Designing a minibinder against a HigA family addiction module antidote protein

The target is a HigA family addiction module antidote protein from unclassified Acidobacteriota.

Target sequence: MAKAVTDPIHPGEILLEEFLKTYTPPVSQTDAADRLGWTFVRLNQFVNGKRAVTAANAIALGELTGTSPEFWMNLQVRHDLRMAQRNRERRGVPKVRSLVKKRPAPAQVVR

Starting binder sequence: MDREERIRLMKELVKELREQGIYTEESIRKYAKKFFKERGISGEDLEKLVSIFTQMALAYLEEMAQQQ

Backbone model:
Amino acid sequence: MAKAVTDPIHPGEILLEEFLKTYTPPVSQTDAADRLGWTFVRLNQFVNGKRAVTAANAIALGELTGTSPEFWMNLQVRHDLRMAQRNRERRGVPKVRSLVKKRPAPAQVVR
Amino acid sequence: MDREERIRLMKELVKELREQGIYTEESIRKYAKKFFKERGISGEDLEKLVSIFTQMALAYLEEMAQQQ
């Protein structure tokens, strides 16, 4: 399936493009897998968007890349929400009838 | 561009977004597009860098907010 320019970026692509390929020489997927204690297949599936960030692998990815586990979890959350939103739009899923009538929804401040 | 420059640009972008109070995905994407255009980036390279850097900046900004 070809990805459109507006498709959400999977965290695996960010690992590959911004954290492996950017070294001189580039870090191979075999080397990254060895460091993580993963099989090559598991890492390859992740960079190709076939495996998700989980809490456990977010810790490992943070240690590998010098980032936090939260960084990786946040990338995954945004990817999953955008995929779900696009699927709802493509399928024409009706909006859920809110329990909140004439009051604003509780504030969800993201700063 | 090399790894050191990418790291520097990411840190600079996040700093500017925080200073200007820019926190939504759409506004970050618009800002990042201008940010890279000013640095001579165009074409498909621009769209890919903007897409990647927008998601990374969101993740960093959300992490910073969660640590409060």

Nothing here is measured; all structures and outcomes are computed predictions.

1. The first variant mutates the binder from Y to D at position 23, K to R at 48, L to D at 61 and E to L at 62. Binder K48 and E62 form salt bridges with target E17 and R78, respectively. These mutations likely disfavor complex formation, so the starting design remains the incumbent. R48 switches to target E13, and L62 rests on target N74. The lost pairing with target R78 may contribute.

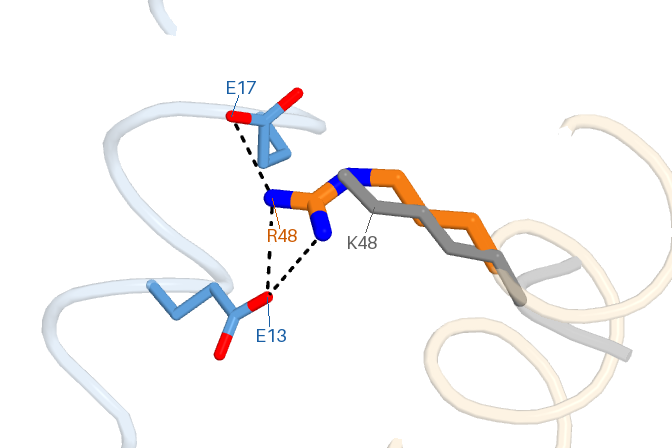
K to R at position 48 near target E13 and E17, with the old side chain gray, the new one orange and target residues blue. Here and below, any dashes link polar atoms that lie close in one sampled model; the text goes by what most predictions agree on, which may be fewer bonds.

2. The mutations are I to D at position 52, F to Y at 53, Q to W at 55 and E to T at 63. Binder I52 lies against target E18, and E63 hydrogen-bonds to target S68. The predicted consequence is greatly weakened binding. No reliable binding arrangement emerges, so one can only suspect the charge at 52 or the bulk at 55.

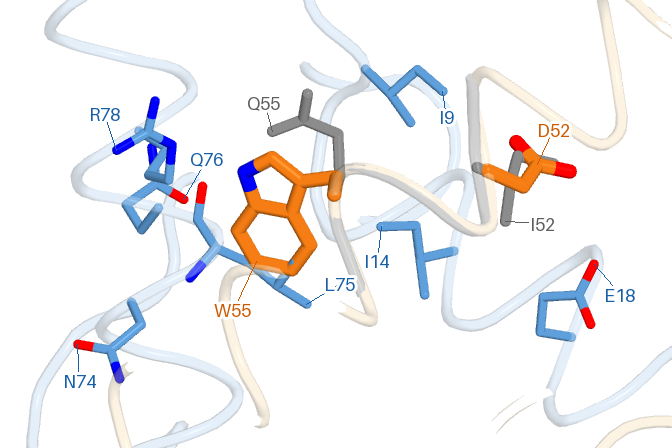
Q to W at position 55 and I to D at 52, overlaid on the incumbent's pose near target I9, E18 and L75.

3. This variant changes R to H at position 3 and Q to A at 55. Binder R3 hydrogen-bonds to target T22 and Y23, while Q55 grazes target L75, R78 and R82. Should both mutations be made, recognition is expected to improve greatly, and the variant becomes the incumbent. H3 nestles against target F19, T22 and Y23, and binder S51 gains contact with target I9. Smaller side chains may let the helices seat better, though neither mutation is tested alone.

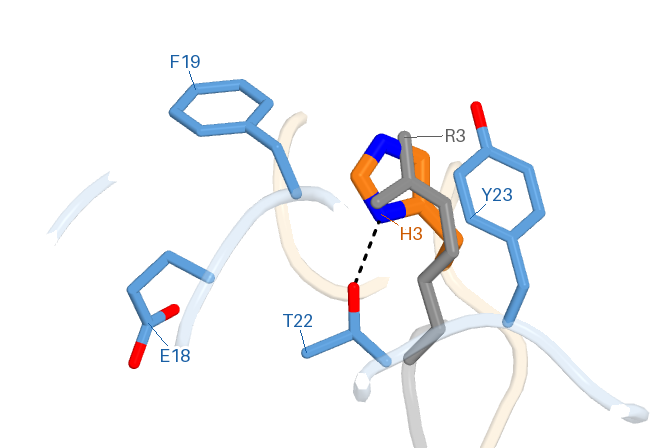
R to H at position 3, with target F19, T22 and Y23.

4. Next come S to R at position 51 and F to H at 53. Binder S51 touches target I9, whereas F53 has no lasting contact. The variant shows a predicted affinity gain and takes over as incumbent. R51 keeps the I9 contact and forms a salt bridge with target E13, while H53 hydrogen-bonds to target E18. Engaging these acidic residues plausibly outweighs repulsion from nearby target K3.

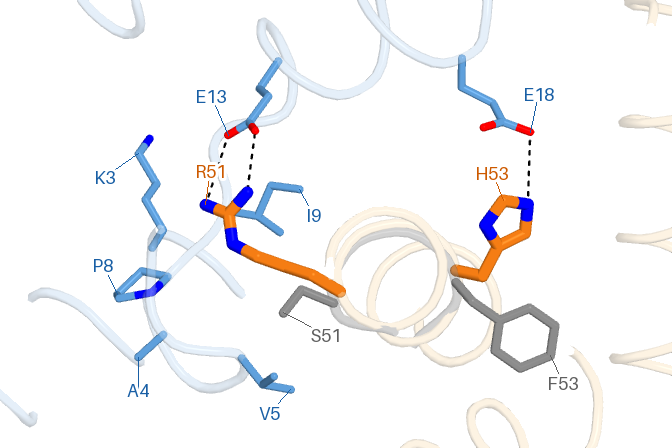
S to R at position 51 and F to H at 53, with target K3, I9, E13 and E18.

5. The mutations are E to Q at position 63 and A to M at 65. Binder E63 hydrogen-bonds to target S68 and lies against the like-charged target E70; A65 touches target V110. The pair likely disfavors complex formation. Q63 keeps the hydrogen bond but leaves E70, and M65 only brushes target R111. Lost packing may cost more than charge relief returns.

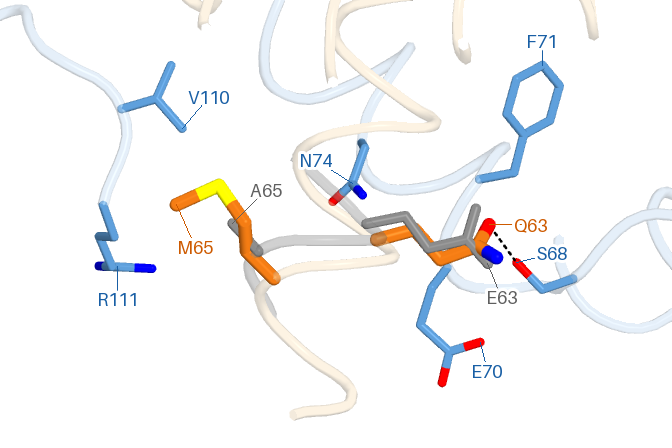
E to Q at position 63 and A to M at 65, with target S68, E70, V110 and R111.

6. This variant combines E to S at position 25, I to L at 52, A to Q at 59 and A to D at 65. Binder E25 pairs with target R78 and R82, I52 touches target I9, E17 and E18, and A59 sits against target F71 and L75. The modelled consequence is much weaker binding. S25 offers only a hydrogen bond to R82, and Q59 loses alanine's backbone hydrogen bond to target N74. Lost salt bridges and crowding at 59 are plausible causes.

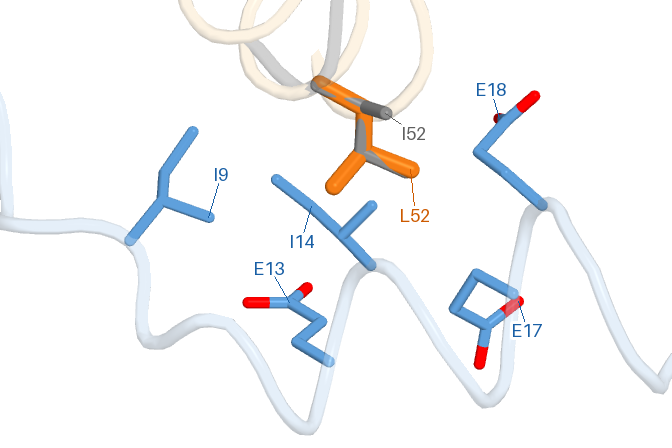
I to L at position 52, with target I9, E13, E17 and E18.

7. Here the mutations are R to A at position 29, L to D at 61, E to W at 63 and Q to A at 66. Binder R29 touches target V5, while E63 and Q66 hydrogen-bond to target S68 and N74. Should these be made, recognition is predicted to deteriorate sharply. Both bonds vanish and the binder shifts, with W63 against target F19, T67 and F71. The large ring may displace binder Y60, which loses its contact with F71.

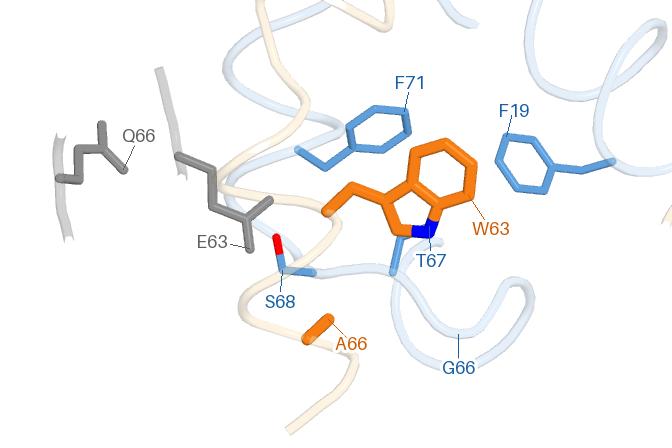
E to W at position 63 and Q to A at 66 near target F19, S68 and F71, with the incumbent overlaid on the variant's pose.

8. The variant carries K to R at position 37, K to Q at 48, I to L at 52 and E to D at 62. Binder K48 pairs with target E17, I52 touches target I9, E17 and E18, and E62 rests on target N74. Predicted affinity rises, making this the incumbent. Q48 hydrogen-bonds to target E13, L52 reaches target I14, and D62 forms a salt bridge with target R78; position 37 stays out of contact. Better hydrophobic fit and the new charge pair may both help.

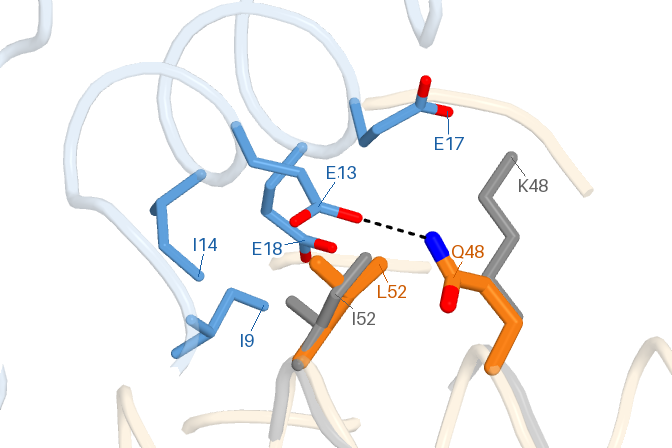
I to L at position 52 and K to Q at 48, with target I9, E13, I14 and E17.

9. The mutations are E to D at position 26 and V to T at 50, where neither original residue steadily touches the target. They likely leave complex formation essentially unaffected, and the incumbent stands. The replacements also make no lasting contact, which probably explains the tolerance.

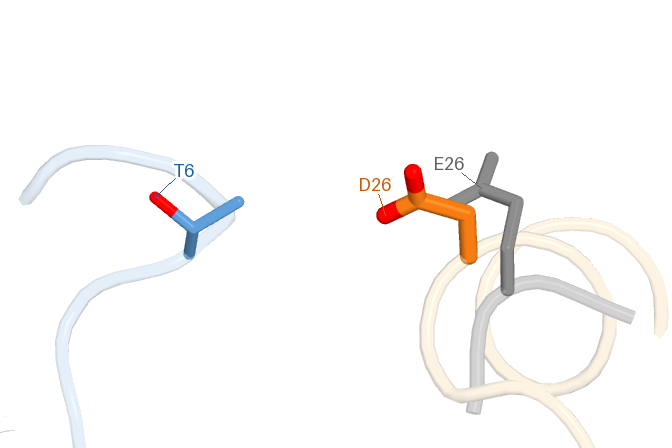
E to D at position 26, with target T6.

10. This variant changes R to Y at position 51, L to F at 52, A to G at 59 and Q to G at 66. Binder R51 pairs with target E13, L52 touches target I9, I14 and E17, and both A59 and Q66 hydrogen-bond to target N74. The expected consequence is greatly weakened binding. F52 spreads over more surface, but Y51 lacks the salt bridge and the glycines hardly engage the target. Glycine may also loosen the helix.

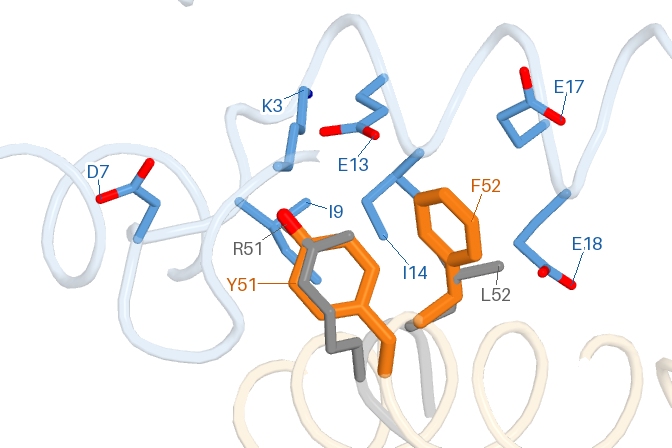
L to F at position 52 and R to Y at 51, with target I9, E13, I14 and E17.

11. Next are L to D at position 52 and A to S at 59. Binder L52 covers target I9 and I14, and A59 faces target F71 and L75. With these mutations, modelled recognition deteriorates severely. The binder docks differently, with D52 paired to target R82 and S59 hydrogen-bonded to target R78. Polar groups probably suit the original hydrophobic seats poorly.

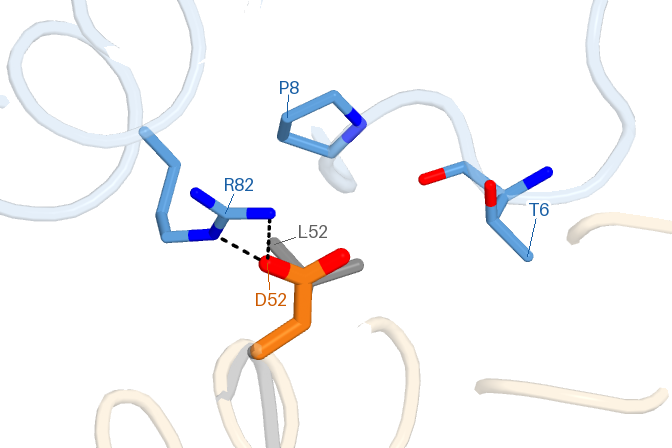
L to D at position 52 near target T6, P8 and R82, with the incumbent overlaid on the variant's pose.

12. The mutations are R to K at position 51, L to I at 52, Y to R at 60 and E to D at 63. The original residues contact, among others, target E13, I14, F71 and E70, respectively. The variant shows a large predicted affinity loss. R60 still touches F71, but K51 loses the E13 salt bridge, I52 misses I14, and D63 holds its charge near E70 without packing. Several conservative changes may add up to a poor fit.

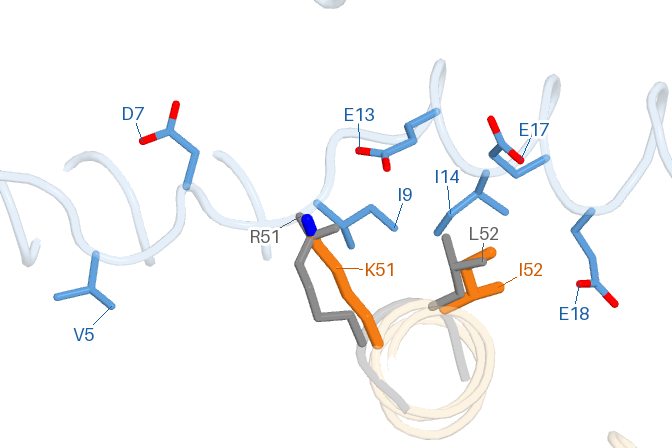
R to K at position 51 and L to I at 52, with target I9, E13 and I14.

13. This variant changes R to Y at position 6 and E to D at 63. Binder R6 forms a salt bridge with target E18, and E63 contacts target S68 and E70. The mutations likely disfavor complex formation strongly. Y6 replaces the salt bridge with a hydrogen bond, while D63 keeps S68 but no longer packs against E70. Weaker attraction at one site and repulsion at the other may combine.

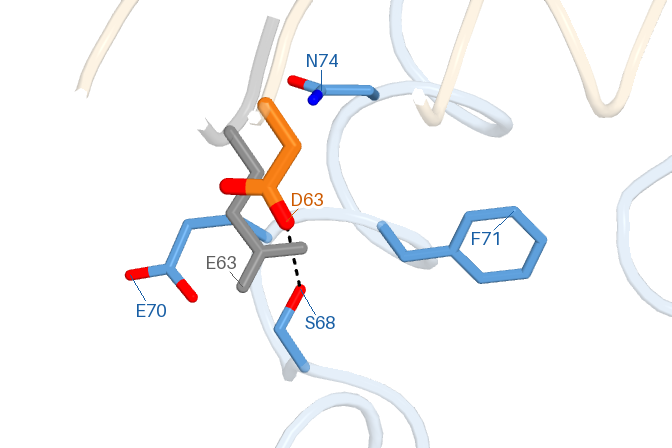
E to D at position 63, with target S68 and E70.

14. Here the mutations are Q to M at position 48, L to F at 52, D to G at 62 and Q to E at 66. Binder Q48 and Q66 hydrogen-bond to target E13 and N74, L52 covers target I9 and I14, and D62 pairs with target R78. The computed consequence is far weaker binding. Both hydrogen bonds and the salt bridge disappear, and the broader contact of F52 apparently cannot compensate.

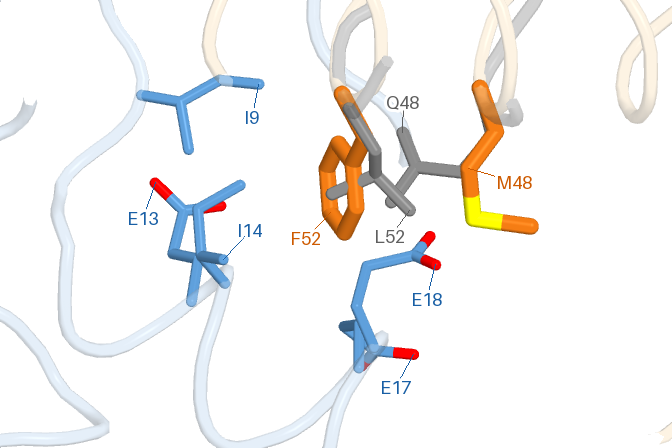
L to F at position 52 and Q to M at 48, with target I9, E13, I14 and E17.

15. The variant carries H to F at position 3, M to H at 56, D to E at 62 and E to H at 63. Binder H3 hydrogen-bonds to target T22 and Y23, M56 lies among target I14, E18 and F71, and D62 and E63 engage target R78 and S68. Should these mutations be made, recognition is expected to deteriorate greatly. The binder cannot be placed reliably, so its contacts offer no explanation. A polar ring in methionine's largely hydrophobic site is one possible cause.

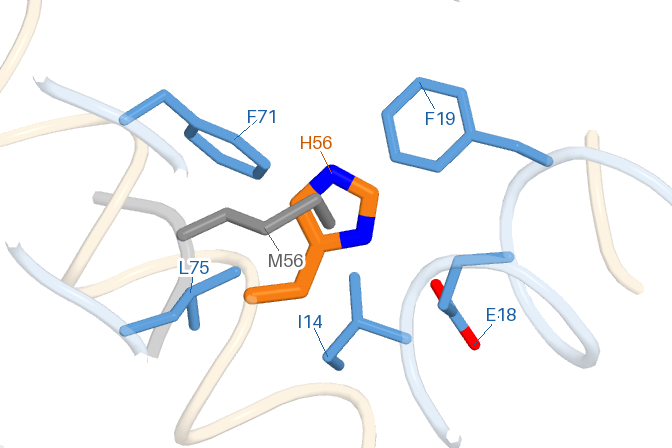
M to H at position 56, with target I14, E18, F19 and F71.

16. Next come L to F at position 9 and S to G at 27, two binder sites without lasting target contact. Predicted affinity is roughly at parity, and the incumbent is retained. Neither new residue engages the target. Binder H3 loses its contact with target F19, seemingly at little cost.

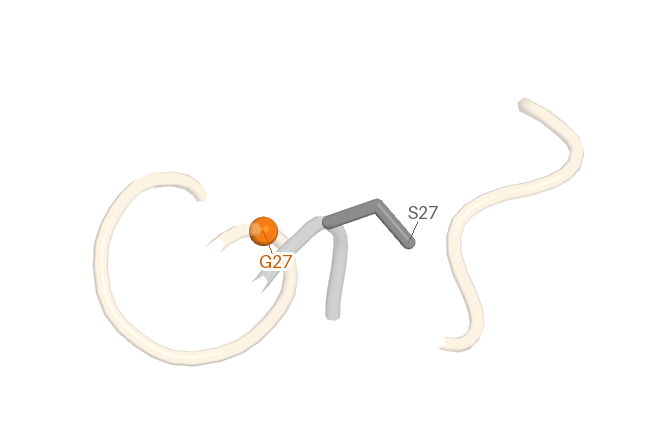
S to G at position 27, with no target residue near enough to draw.

17. The mutations are A to L at position 55 and D to P at 62. Binder A55 touches target I9, and D62 contacts target N74 and R78. The pair likely disfavors complex formation by a wide margin. L55 additionally reaches target I14, L75 and R78, but P62 has no salt bridge and binder Q66 loses its bond to N74. Proline may distort the helix, and leucine may crowd the interface.

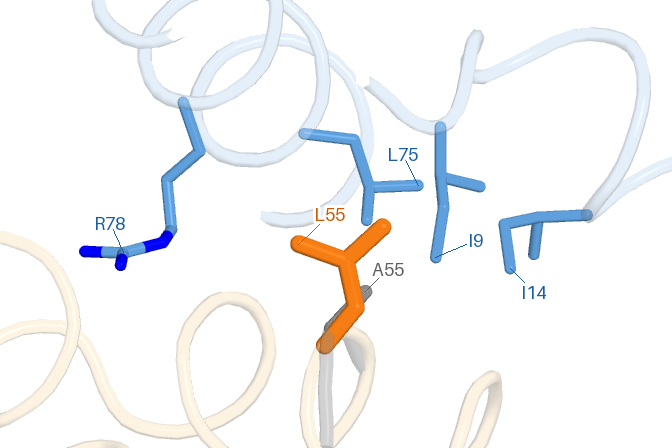
A to L at position 55, with target I9, I14, L75 and R78.

18. This variant combines R to L at position 6, A to Y at 55, A to M at 59 and E to D at 63. Binder R6 pairs with target E18, the alanines face target I9, F71 and L75, and E63 contacts target S68 and E70. The predicted consequence is much weaker binding. Y55 and M59 reach target R82 and R78, but the salt bridges from binder positions 6 and 62 vanish, as does the backbone bond to target N74. The larger side chains may prop the helix away.

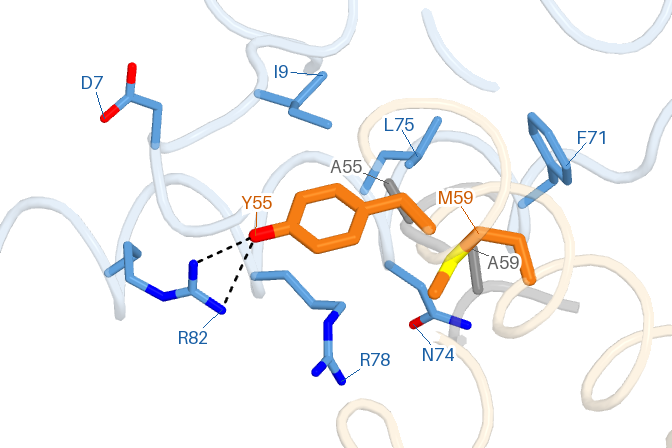
A to M at position 59 and A to Y at 55, with target I9, F71, N74, R78 and R82.

19. The mutations are E to D at position 26 and Y to M at 60. Binder E26 has no steady contact, and Y60 leans on target F71. They likely leave complex formation about unchanged, so the incumbent stays. M60 also rests on F71, suggesting that this contact needs no aromatic ring.

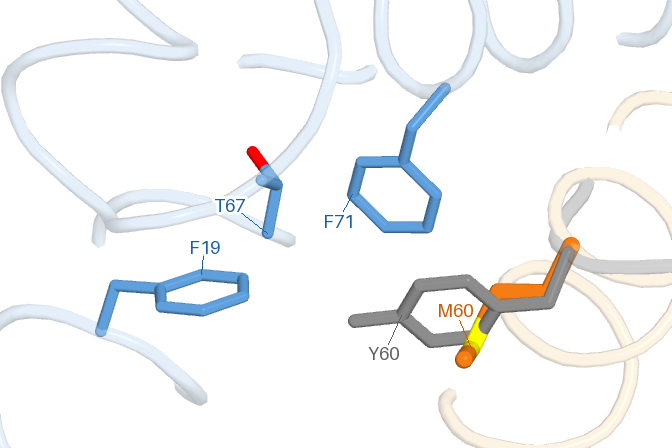
Y to M at position 60, with target F19, T67 and F71.

The best design overall is variant 8, which inherits the mutations of variants 3 and 4 and is predicted to bind far better than the start.

Final binder sequence: MDHEERIRLMKELVKELREQGIYTEESIRKYAKKFFRERGISGEDLEQLVRLHTAMALAYLDEMAQQQ

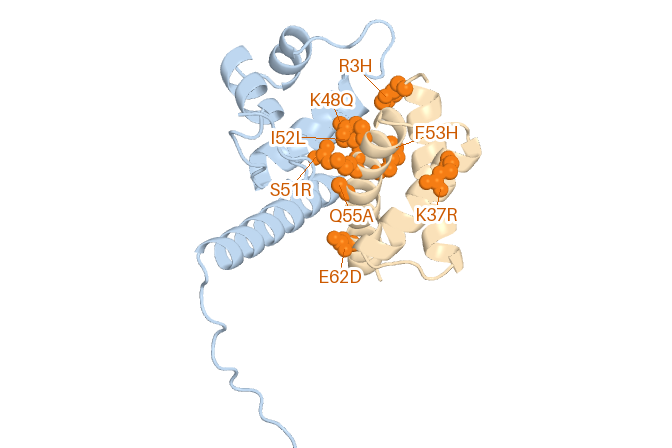
The final complex, with the target pale blue, the binder pale orange and side chains that differ from the start as orange spheres.

The predictions favor a compact hydrophobic face on the binder's third helix. L52 and M56 cover target I9, I14 and F71, alanines at 55 and 59 appear to allow a close approach, and either tyrosine or methionine serves at 60.

Around this face, they favor matched polar partners. On the binder's first helix, H3 hydrogen-bonds to target T22 and Y23, and R6 pairs with target E18. Binder Q48, R51 and H53 engage the acidic target E13 and E18, while binder D62, E63 and Q66 meet target R78, S68 and N74, respectively.

They disfavor aspartate or phenylalanine at binder position 52, bulk at 55 or 59, glycine or proline in the contacting helix, and replacement of binder R6, R51 or E63. Because every variant changes several residues together, these preferences for individual positions remain inferences.